# Interface mutations in an antibody Fv designed against a PadR family regulator

The starting design was an antibody Fv set against a helix and the nearby strands and loops of a PadR family transcriptional regulator from Nitrospirillum amazonense. All structures were models, and all binding effects were predicted from them rather than measured.

Target sequence: MVRDTIGSFEKLVLSAVHRLAGQGYAVSIVDEIEKRTAQAPNPGAVYATLDRLQKKGFISSRLGEPTAERGGRRKRFYAIEAPGIRAMAAAQEIDRKLWDLAEVTI

Starting design: VH: QVQLQESGPGLVEPSGTLSLTCAVSGGSIEFGAYWTWVRQTPGTGLEWIGEIDDDGDTDYNPSLKSRVTISVDKSKNQFSLKLSSVIAADTAAYYCARKDPDTRSFDYWGQGTLVTVSS VL: DIQMTQSPSSLSASVGDRVSITCRASQNIWYDLNWYQQKPGKAPKLLINAASSLQSGVPSRVSGSGSGTDFTLTISSLQSEDFATYYCQQGGNSPWTFGQGTKVEIK

Structure prediction before any mutation:
């Protein structure tokens, strides 16, 4: 059993980070998941998942410049790393094998 | 303005469970922050114990993980710490704090409470 | 775990002096370095986030610099209220770790 497999929600977050191409931050990642799945994820779960994915080395992050908006809070931008791409590919292969065992109508 | 206040027994017997509550006021426990426990001794300095988000998802210091439970009660606007099987080395000032998820800084702190593990 | 090493452990200085405290991370943490001030009997107070961004209400004589592994907190003209212990803290990866502290004593 592969010890570094990713869960279903980790797959959603990781794929959103990848699609946002290094410009994803927590709110925009939540928005990307909602756009793709028609379901708004819990933002707190997104934050927690981003931290776990970074601890695993699947993504990296950096603080951006303060925004022009009042309050001036810096956003943390996330980018996928090579191990994250490999983890996604491994997860896709497991899913492919599972679906090959049964015919499913979409 | 967010304010945090620790409460709980100041004295715990060896092998017992240290139990603290942090009351949050001037703001709500909701997404966008982590609710955190930190302790301090002259010998070990500041040590992060762990944190919890509004949905109950936790991250614990590996050095304490087997003995630590952090819980959140959004209806009371409180979060809590339990540290089991305490020893003299667990004698410390315990702080609750709020962590900003972007800067990962602790921007609000409680005033702290001393907990002594007596022999 | 990311280890944070501060130096010096303590220093003595006079009002008006320029003082600097350094903090070294055991691995690259980019700009994820925060500074705190703690006075006896009080909780730590956040001064600087993201290596150099001052918190609201922090006087401009306090500044932070550095990136990667080496960071510096500077007080350009020490005042009596700056007598305290200073801590750095990394936000690079959990567990979130602190330096051992630097005690600033006024002569």
């Amino acid at each position: 059993m592969v010890r570094d497999t990713i869960g279903s929600f980790e797959k959603l977050v990781l794929s959103a980070v990848h699609r946002l191409a290094g410009q994803g931050y927590a709110v925009s990642i939540v928005d990307e998941i909602e756009k793709r799945t028609a379901q708004a994820p819990n933002p707190g779960a997104v934050y927690a998942t981003l931290d776990r994915l970074q601890k695993k080395g699947f993504i990296s992050s950096r603080l951006g410049e303060p925004t022009a908006e009042r309050g001036g809070r810096r956003k943390r931008f996330y980018a996928i790393e090579a191990p994250g791409i490999r983890a996604m590919a491994a997860a896709q292969e497991i899913d492919r094998k599972l679906w090959d065992l049964a015919e499913v109508t979409i | 303005q967010v304010q945090l206040q620790e409460s709980g027994p100041g004295l715990v017997e060896p092998s017992g469970t240290l139990s603290l509550t942090c009351a949050v006021s001037g703001g709500s426990i909701e997404f966008g922050a982590y609710w955190t426990w930190v302790r301090q001794t002259p010998g070990t300095g500041l040590e992060w114990i762990g944190e919890i988000d509004d949905d109950g998802d936790t991250d614990y210091n590996p050095s304490l993980k087997s003995r630590v439970t952090i819980s959140v009660d959004k209806s009371k606007n409180q979060f809590s710490l339990k540290l089991s099987s305490v020893i003299a080395a667990d004698t410390a000032a315990y702080y609750c704090a709020r962590k900003d998820p972007d800067t990962r800084s602790f921007d609000y702190w409680g005033q702290g409470t001393l907990v002594t593990v007596s022999s | 775990d990311i280890q944070m090493t501060q130096s010096p452990s303590s220093l003595s200085a006079s009002v008006g002096d320029r003082v600097s405290i350094t903090c070294r991370a055991s691995q690259n943490i980019w700009y994820d370095l925060n500074w705190y001030q703690q006075k006896p009997g009080k909780a730590p107070k956040l001064l600087i986030n993201a290596a150099s961004s001052l918190q609201s209400g922090v006087p401009s004589r306090v500044s932070g610099s550095g990136s990667g592994t080496d960071f510096t907190l500077t007080i350009s003209s020490l005042q009596s209220e700056d007598f305290a212990t200073y801590y750095c803290q990394q936000g690079g990866n959990s567990p979130w770790t602190f330096g051992q502290g630097t005690k600033v004593e006024i002569k």

Residues were numbered sequentially along each chain, not by an antibody scheme. Heavy CDR-H1 and CDR-H2 lay along the target helix bearing Pro43, Tyr47, Ala48 and Asp51, while CDR-H3 reached from that helix to target Arg76. The light chain met target Gln54, Arg74 and Arg76. Each variant was built on the working design, the best so far, and compared with it.

## 1. Heavy D57T and light N49V

Heavy Asp57 had rested against target Ala48 and paired with Arg52; light Asn49 had no consistent contact. The calculation favored the two mutations, and both were carried forward. Heavy Thr57 only grazed target Gly44, Ala45 and Ala48, and light Val49 grazed Arg74. Heavy Asp102 gained a hydrogen bond to the target Arg76 backbone, while heavy Tyr34 lost one to Asp51. These contacts did not clearly explain the gain.

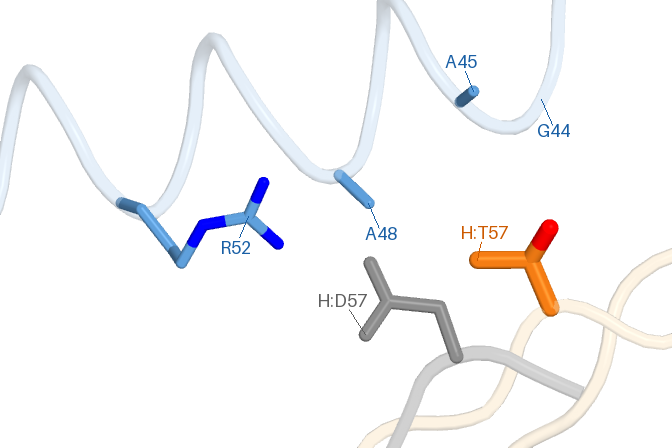
Heavy D57T, with the old side chain gray, the new one orange, and target Gly44, Ala45, Ala48 and Arg52 blue. These views use one predicted model apiece and draw its polar contacts as dashes; the discussion ignores those that don't recur across predictions.

## 2. Heavy G32V and light N93Q

The backbone of heavy Gly32 had hydrogen-bonded to target Arg73, and light Asn93 had brushed target Asp51, Gln54 and Lys55. This variant was predicted to boost binding and became the working design. Heavy Val32 lay against target Tyr47, while light Gln93 skimmed Lys55. Heavy Tyr34 regained its bond to target Asp51, and heavy Phe31 left Pro43. Nonpolar contact with the Tyr47 ring may have helped, though neither mutation was tested alone.

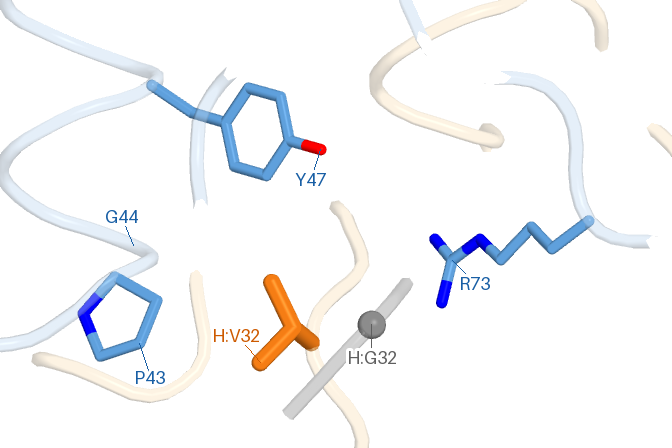
Heavy G32V beside target Pro43, Gly44, Tyr47 and Arg73.

## 3. Light D32Q and S53N

Light Asp32 had formed a salt bridge with target Arg76, and light Ser53 a hydrogen bond with Arg74. The pair was strongly disfavored by the calculation. The Fv could not be placed reliably on the target, possibly because neutral glutamine no longer balanced the charge of Arg76.

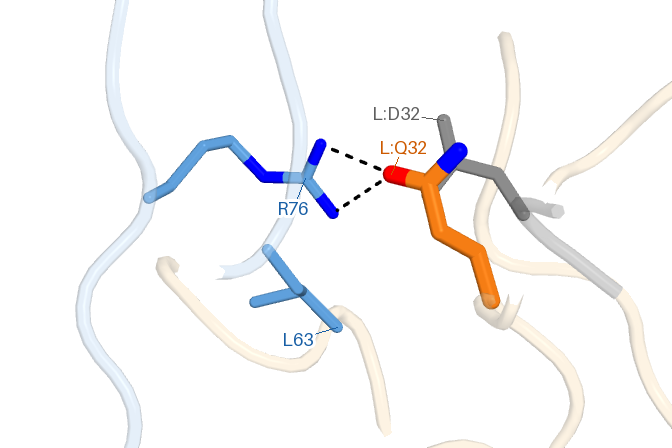
Light D32Q near target Leu63 and Arg76.

## 4. Heavy R104L

Heavy Arg104 had made a salt bridge to target Asp51, hydrogen-bonded to Gln54 and lain against Arg76 despite their like charges. Leucine was predicted to diminish binding sharply, and no dependable binding mode emerged. This single mutation suggested that arginine's polar contacts, which leucine cannot make, outweighed any repulsion.

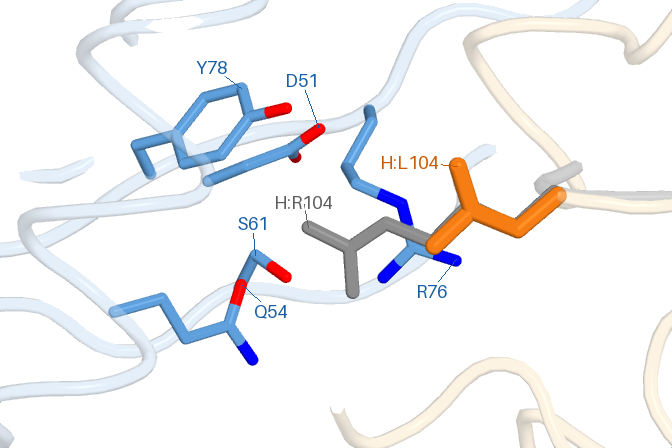
Heavy R104L laid onto the earlier design's pose, with target Asp51, Gln54 and Arg76.

## 5. Light D32N and A50G

Light Asp32 had paired with target Arg76, while light Ala50 had just reached Leu63 and Arg74. The calculation strongly disfavored this variant. Light Asn32 offered target Arg76 only a hydrogen bond, and the light Gly50 backbone bonded to Arg74. Contacts elsewhere with target Asn42, Lys55 and the Arg76 backbone disappeared. Together with variant 3, this pointed to a need for negative charge at light position 32, although neither variant isolated it.

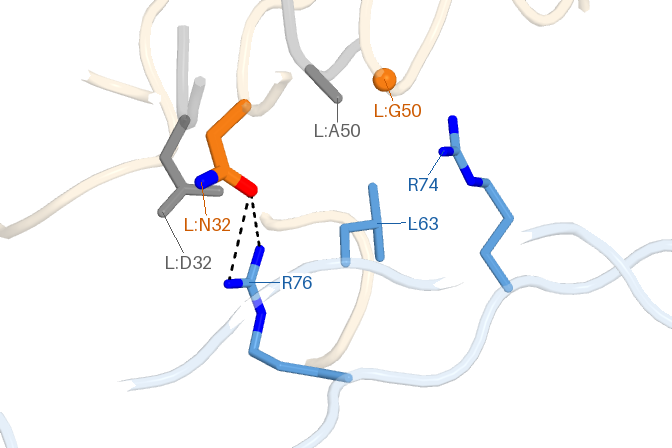
Light D32N and A50G with target Leu63, Arg74 and Arg76.

## 6. Heavy P101Q and T103V

Heavy Pro101 had sat against target Tyr47, and heavy Thr103 against Leu63. Predicted binding was greatly diminished. Heavy Gln101 still met target Tyr47, but heavy Val103 made only glancing contact with Leu63 and Arg76. Losing proline's rigidity or threonine's hydroxyl may have unsettled CDR-H3.

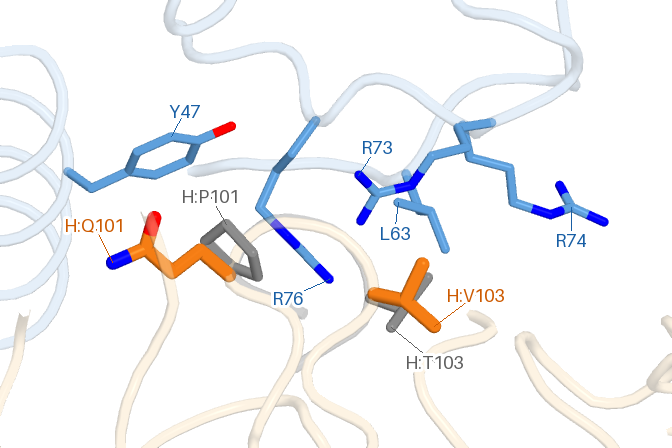
Heavy P101Q and T103V with target Tyr47, Leu63, Arg74 and Arg76.

## 7. Heavy P101I and R104G

These mutations replaced the proline beside target Tyr47 and the arginine spanning target Asp51, Gln54 and Arg76. They were heavily disfavored by the calculation, which gave no trustworthy complex. Given variant 4, losing heavy Arg104 could have been enough, so the effect of isoleucine remained unknown.

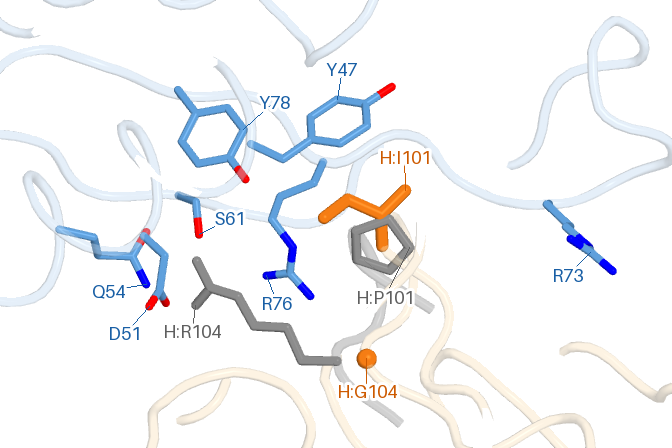
Heavy P101I and R104G with target Tyr47, Asp51, Gln54 and Arg76.

## 8. Heavy D102I

Heavy Asp102 had nestled among target Tyr47, Lys75 and Arg76, hydrogen-bonding to Tyr47 and Arg76. Isoleucine was predicted to diminish binding. It touched target Tyr47 and Arg74, and its own backbone still bonded to Arg76, but the bonds to Tyr47 and to the Arg76 backbone were gone. A hydrocarbon side chain probably suited this polar, positively charged site less well.

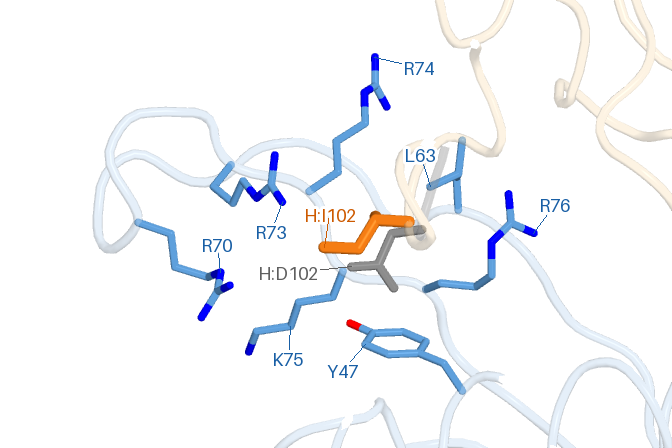
Heavy D102I among target Tyr47, Arg74, Lys75 and Arg76.

## 9. Heavy Y34H and D100E

Heavy Tyr34 had hydrogen-bonded to target Asp51 and the Ala48 backbone; heavy Asp100 had no stable target partner. The calculation disfavored the combination by a wide margin. Heavy His34 scarcely reached target Asp51, heavy Glu100 found no lasting contact, and heavy Thr103 came away from target Leu63. Histidine may have been too short to replace tyrosine, though glutamate could also have disturbed CDR-H3.

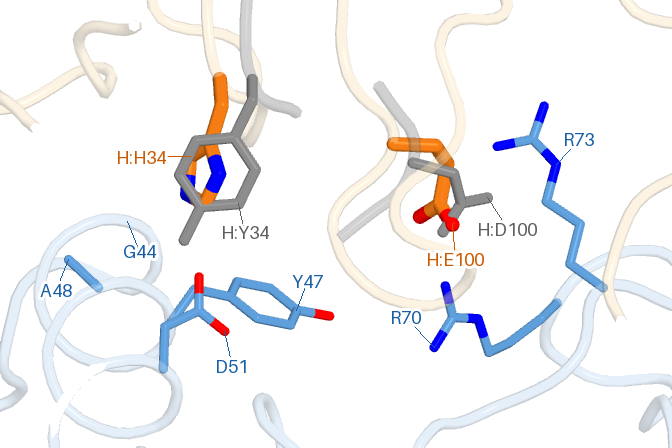
Heavy Y34H and D100E with target Tyr47, Ala48, Asp51 and Arg73.

## 10. Light S53E and S94K

Light Ser53 had hydrogen-bonded to target Arg74, and the light Ser94 backbone to Lys55. Together the mutations were predicted to diminish binding substantially. Both nevertheless formed salt bridges, light Glu53 with target Arg74 and light Lys94 with target Asp51. The Lys55 bond and heavy-chain packing against target Asn42 and Leu63 were lost. The new charge pairs may not have repaid those losses and the cost of shedding water.

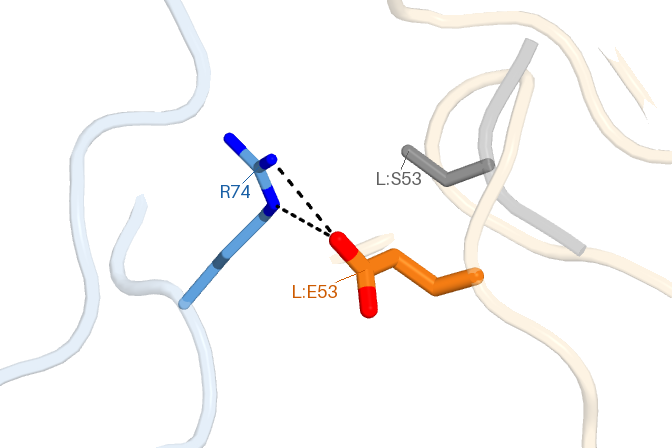
Light S53E beside target Arg74.

## 11. Heavy D53F

Heavy Asp53 had rested against target Gly44. Phenylalanine was favored by the calculation and entered the working design. Its ring covered target Pro43, Gly44 and Tyr47. Heavy Tyr34 exchanged its bond to target Asp51 for one to the Gly44 backbone and leaned on Tyr47, while heavy Thr57 settled against Gly44. A broad nonpolar ring likely fitted this patch, left open by glycine's lack of a side chain, better than a carboxylate.

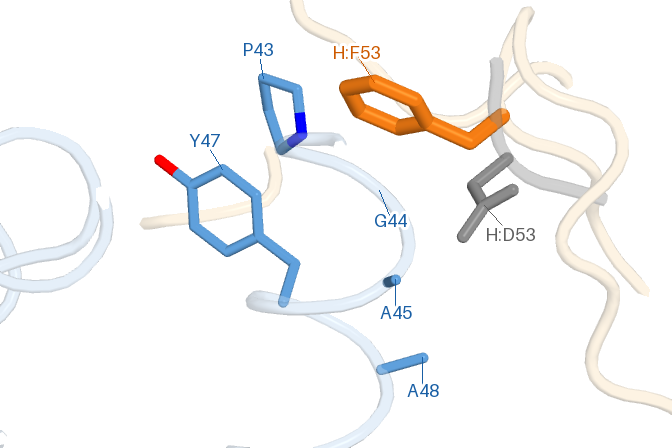
Heavy D53F with target Pro43, Gly44, Tyr47 and Ala48.

## 12. Heavy D102E and light S94R

Heavy Asp102 had bonded to target Tyr47 and Arg76 while lying along Arg74, Lys75 and Arg76; the light Ser94 backbone had bonded to Lys55. The calculation disfavored this variant. Heavy Glu102 kept the hydrogen bonds but packed against target Tyr47 and Arg74, leaving Lys75 and Arg76. Light Arg94 added a salt bridge to target Asp51, which lost its contact with light Trp96. Either longer side chain may have spoiled the fit.

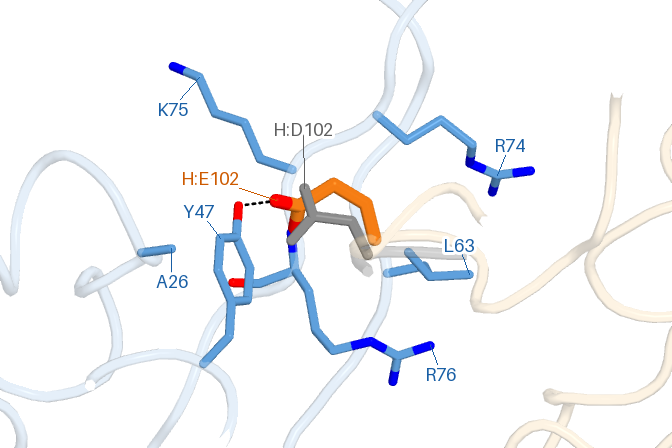
Heavy D102E with target Tyr47, Arg74, Lys75 and Arg76.

## 13. Heavy P101R

Heavy Pro101 had lain against target Tyr47. Arginine here was predicted to diminish binding. It retained that contact and reached target Ala26, but heavy Phe31 and Val32 lost their hold on target Arg73, and heavy Tyr34 lost its bond to Gly44. Compact, rigid proline probably supported the neighboring contacts better than a long, flexible residue.

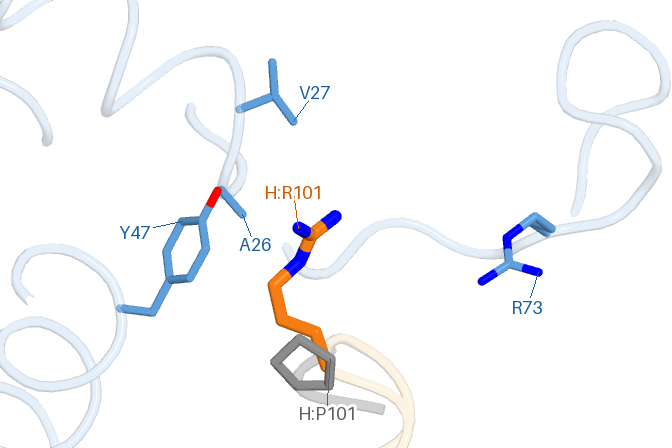
Heavy P101R near target Ala26, Val27, Tyr47 and Arg73.

## 14. Heavy T57S and D102Q

Heavy Thr57 had abutted target Gly44, and heavy Asp102 had engaged target Tyr47 and Arg74 through Arg76. The variant was strongly disfavored by the calculation. Heavy Ser57 merely brushed target Ala48, and heavy Gln102 preserved the hydrogen bonds but not the packing against Lys75 and Arg76. CDR-H1 also lost contacts with target Gly44, Tyr47 and Arg73. The missing charge, the added length or the loss of threonine's methyl could each have contributed.

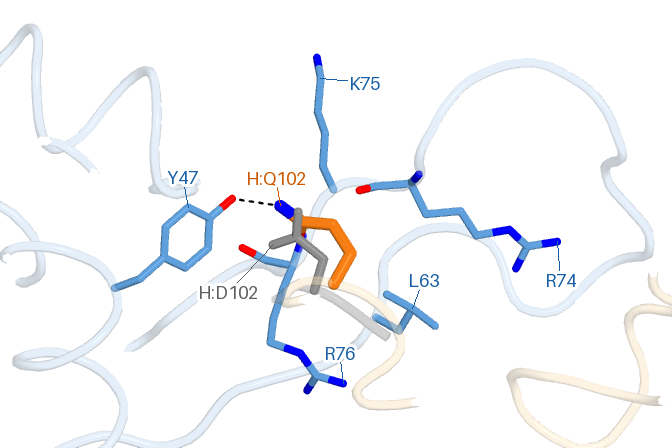
Heavy D102Q with target Tyr47, Leu63, Arg74, Lys75 and Arg76.

## 15. Heavy R104Q and light Q93E

Heavy Arg104 had engaged target Asp51, Gln54 and Arg76, and light Gln93 had come to rest on target Lys55. Binding was predicted to diminish steeply, and the modelled placement was too uncertain to interpret. As in variants 4 and 7, removing arginine was the likely cause, since glutamine is polar but cannot form a salt bridge. A contribution from light Glu93 could not be excluded.

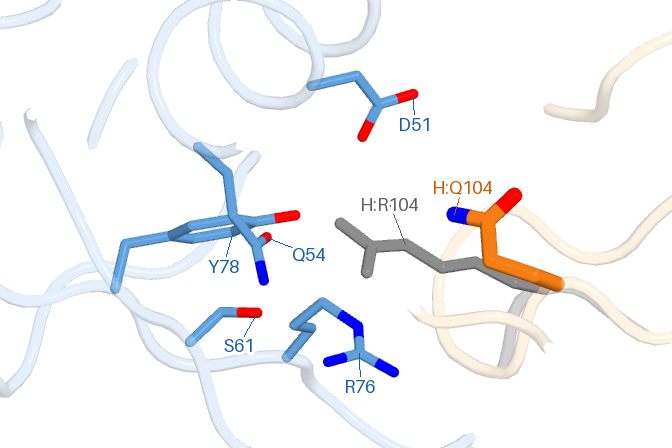
Heavy R104Q laid onto the earlier design's pose, near target Asp51, Gln54 and Arg76.

## 16. Heavy F31D and light S94N

Heavy Phe31 had leaned on target Arg73, and the light Ser94 backbone had bonded to target Lys55. Predicted binding was essentially unchanged, and the working design was retained. Heavy Asp31 made no persistent contact, while light Asn94 kept the backbone bond. Both original side chains seemed dispensable, unless opposing effects had cancelled.

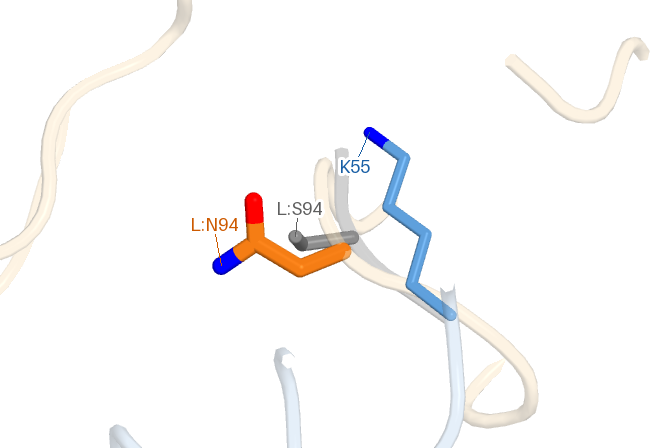
Light S94N beside target Lys55.

## 17. Heavy F53L and D102E

Heavy Phe53 had covered target Pro43, Gly44 and Tyr47, and heavy Asp102 had contacted Tyr47 and Arg74 through Arg76. The calculation disfavored the pair. Heavy Leu53 met target Gly44 and Ala48 but neither Pro43 nor Tyr47, and heavy Glu102 shifted as in variant 12. Light Trp30 reached target Arg62 and heavy Tyr34 bonded again to Asp51, but CDR-H1 lost other contacts. Reduced helix coverage, the longer acid, or both may have been responsible.

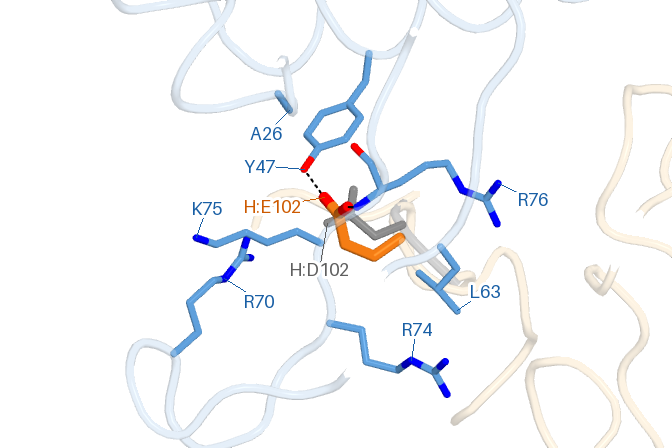
Heavy D102E amid target Tyr47, Leu63, Arg74, Lys75 and Arg76.

## The final design and the target's preferences

Variant 11 was the best overall, carrying heavy G32V, D53F and D57T with light N49V and N93Q. The calculation strongly favored it over the starting design, and its interface was modelled with confidence.

Final design: VH: QVQLQESGPGLVEPSGTLSLTCAVSGGSIEFVAYWTWVRQTPGTGLEWIGEIFDDGTTDYNPSLKSRVTISVDKSKNQFSLKLSSVIAADTAAYYCARKDPDTRSFDYWGQGTLVTVSS VL: DIQMTQSPSSLSASVGDRVSITCRASQNIWYDLNWYQQKPGKAPKLLIVAASSLQSGVPSRVSGSGSGTDFTLTISSLQSEDFATYYCQQGGQSPWTFGQGTKVEIK

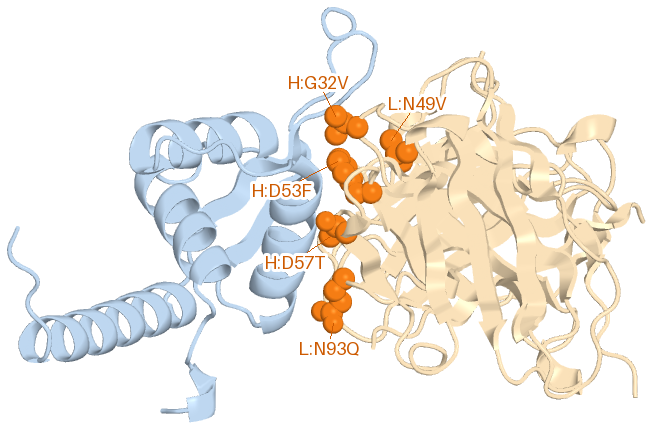
The final complex, with the target pale blue, the binder pale orange and side chains that differ from the start as orange spheres.

The predictions favored nonpolar cover over target Pro43, Gly44 and Tyr47. The clearest evidence was for an aromatic ring at heavy position 53, accompanied by heavy Val32, Tyr34 and a compact Pro101. Beside this patch, they favored closely fitted charges: arginine at heavy 104 for target Asp51 and Gln54, a short aspartate at heavy 102 between target Tyr47 and the basic stretch from Arg74 to Arg76, and probably aspartate at light 32 for target Arg76.

They disfavored variants that neutralized those charges, lengthened heavy Asp102 or replaced heavy Pro101. Heavy 31 and light 94 appeared more tolerant, although both variants with a long basic residue at light 94 lost ground despite new salt bridges. Overall, the predictions favored adding nonpolar contact at the start of the target helix while preserving the charged contacts around target Asp51 and Arg76.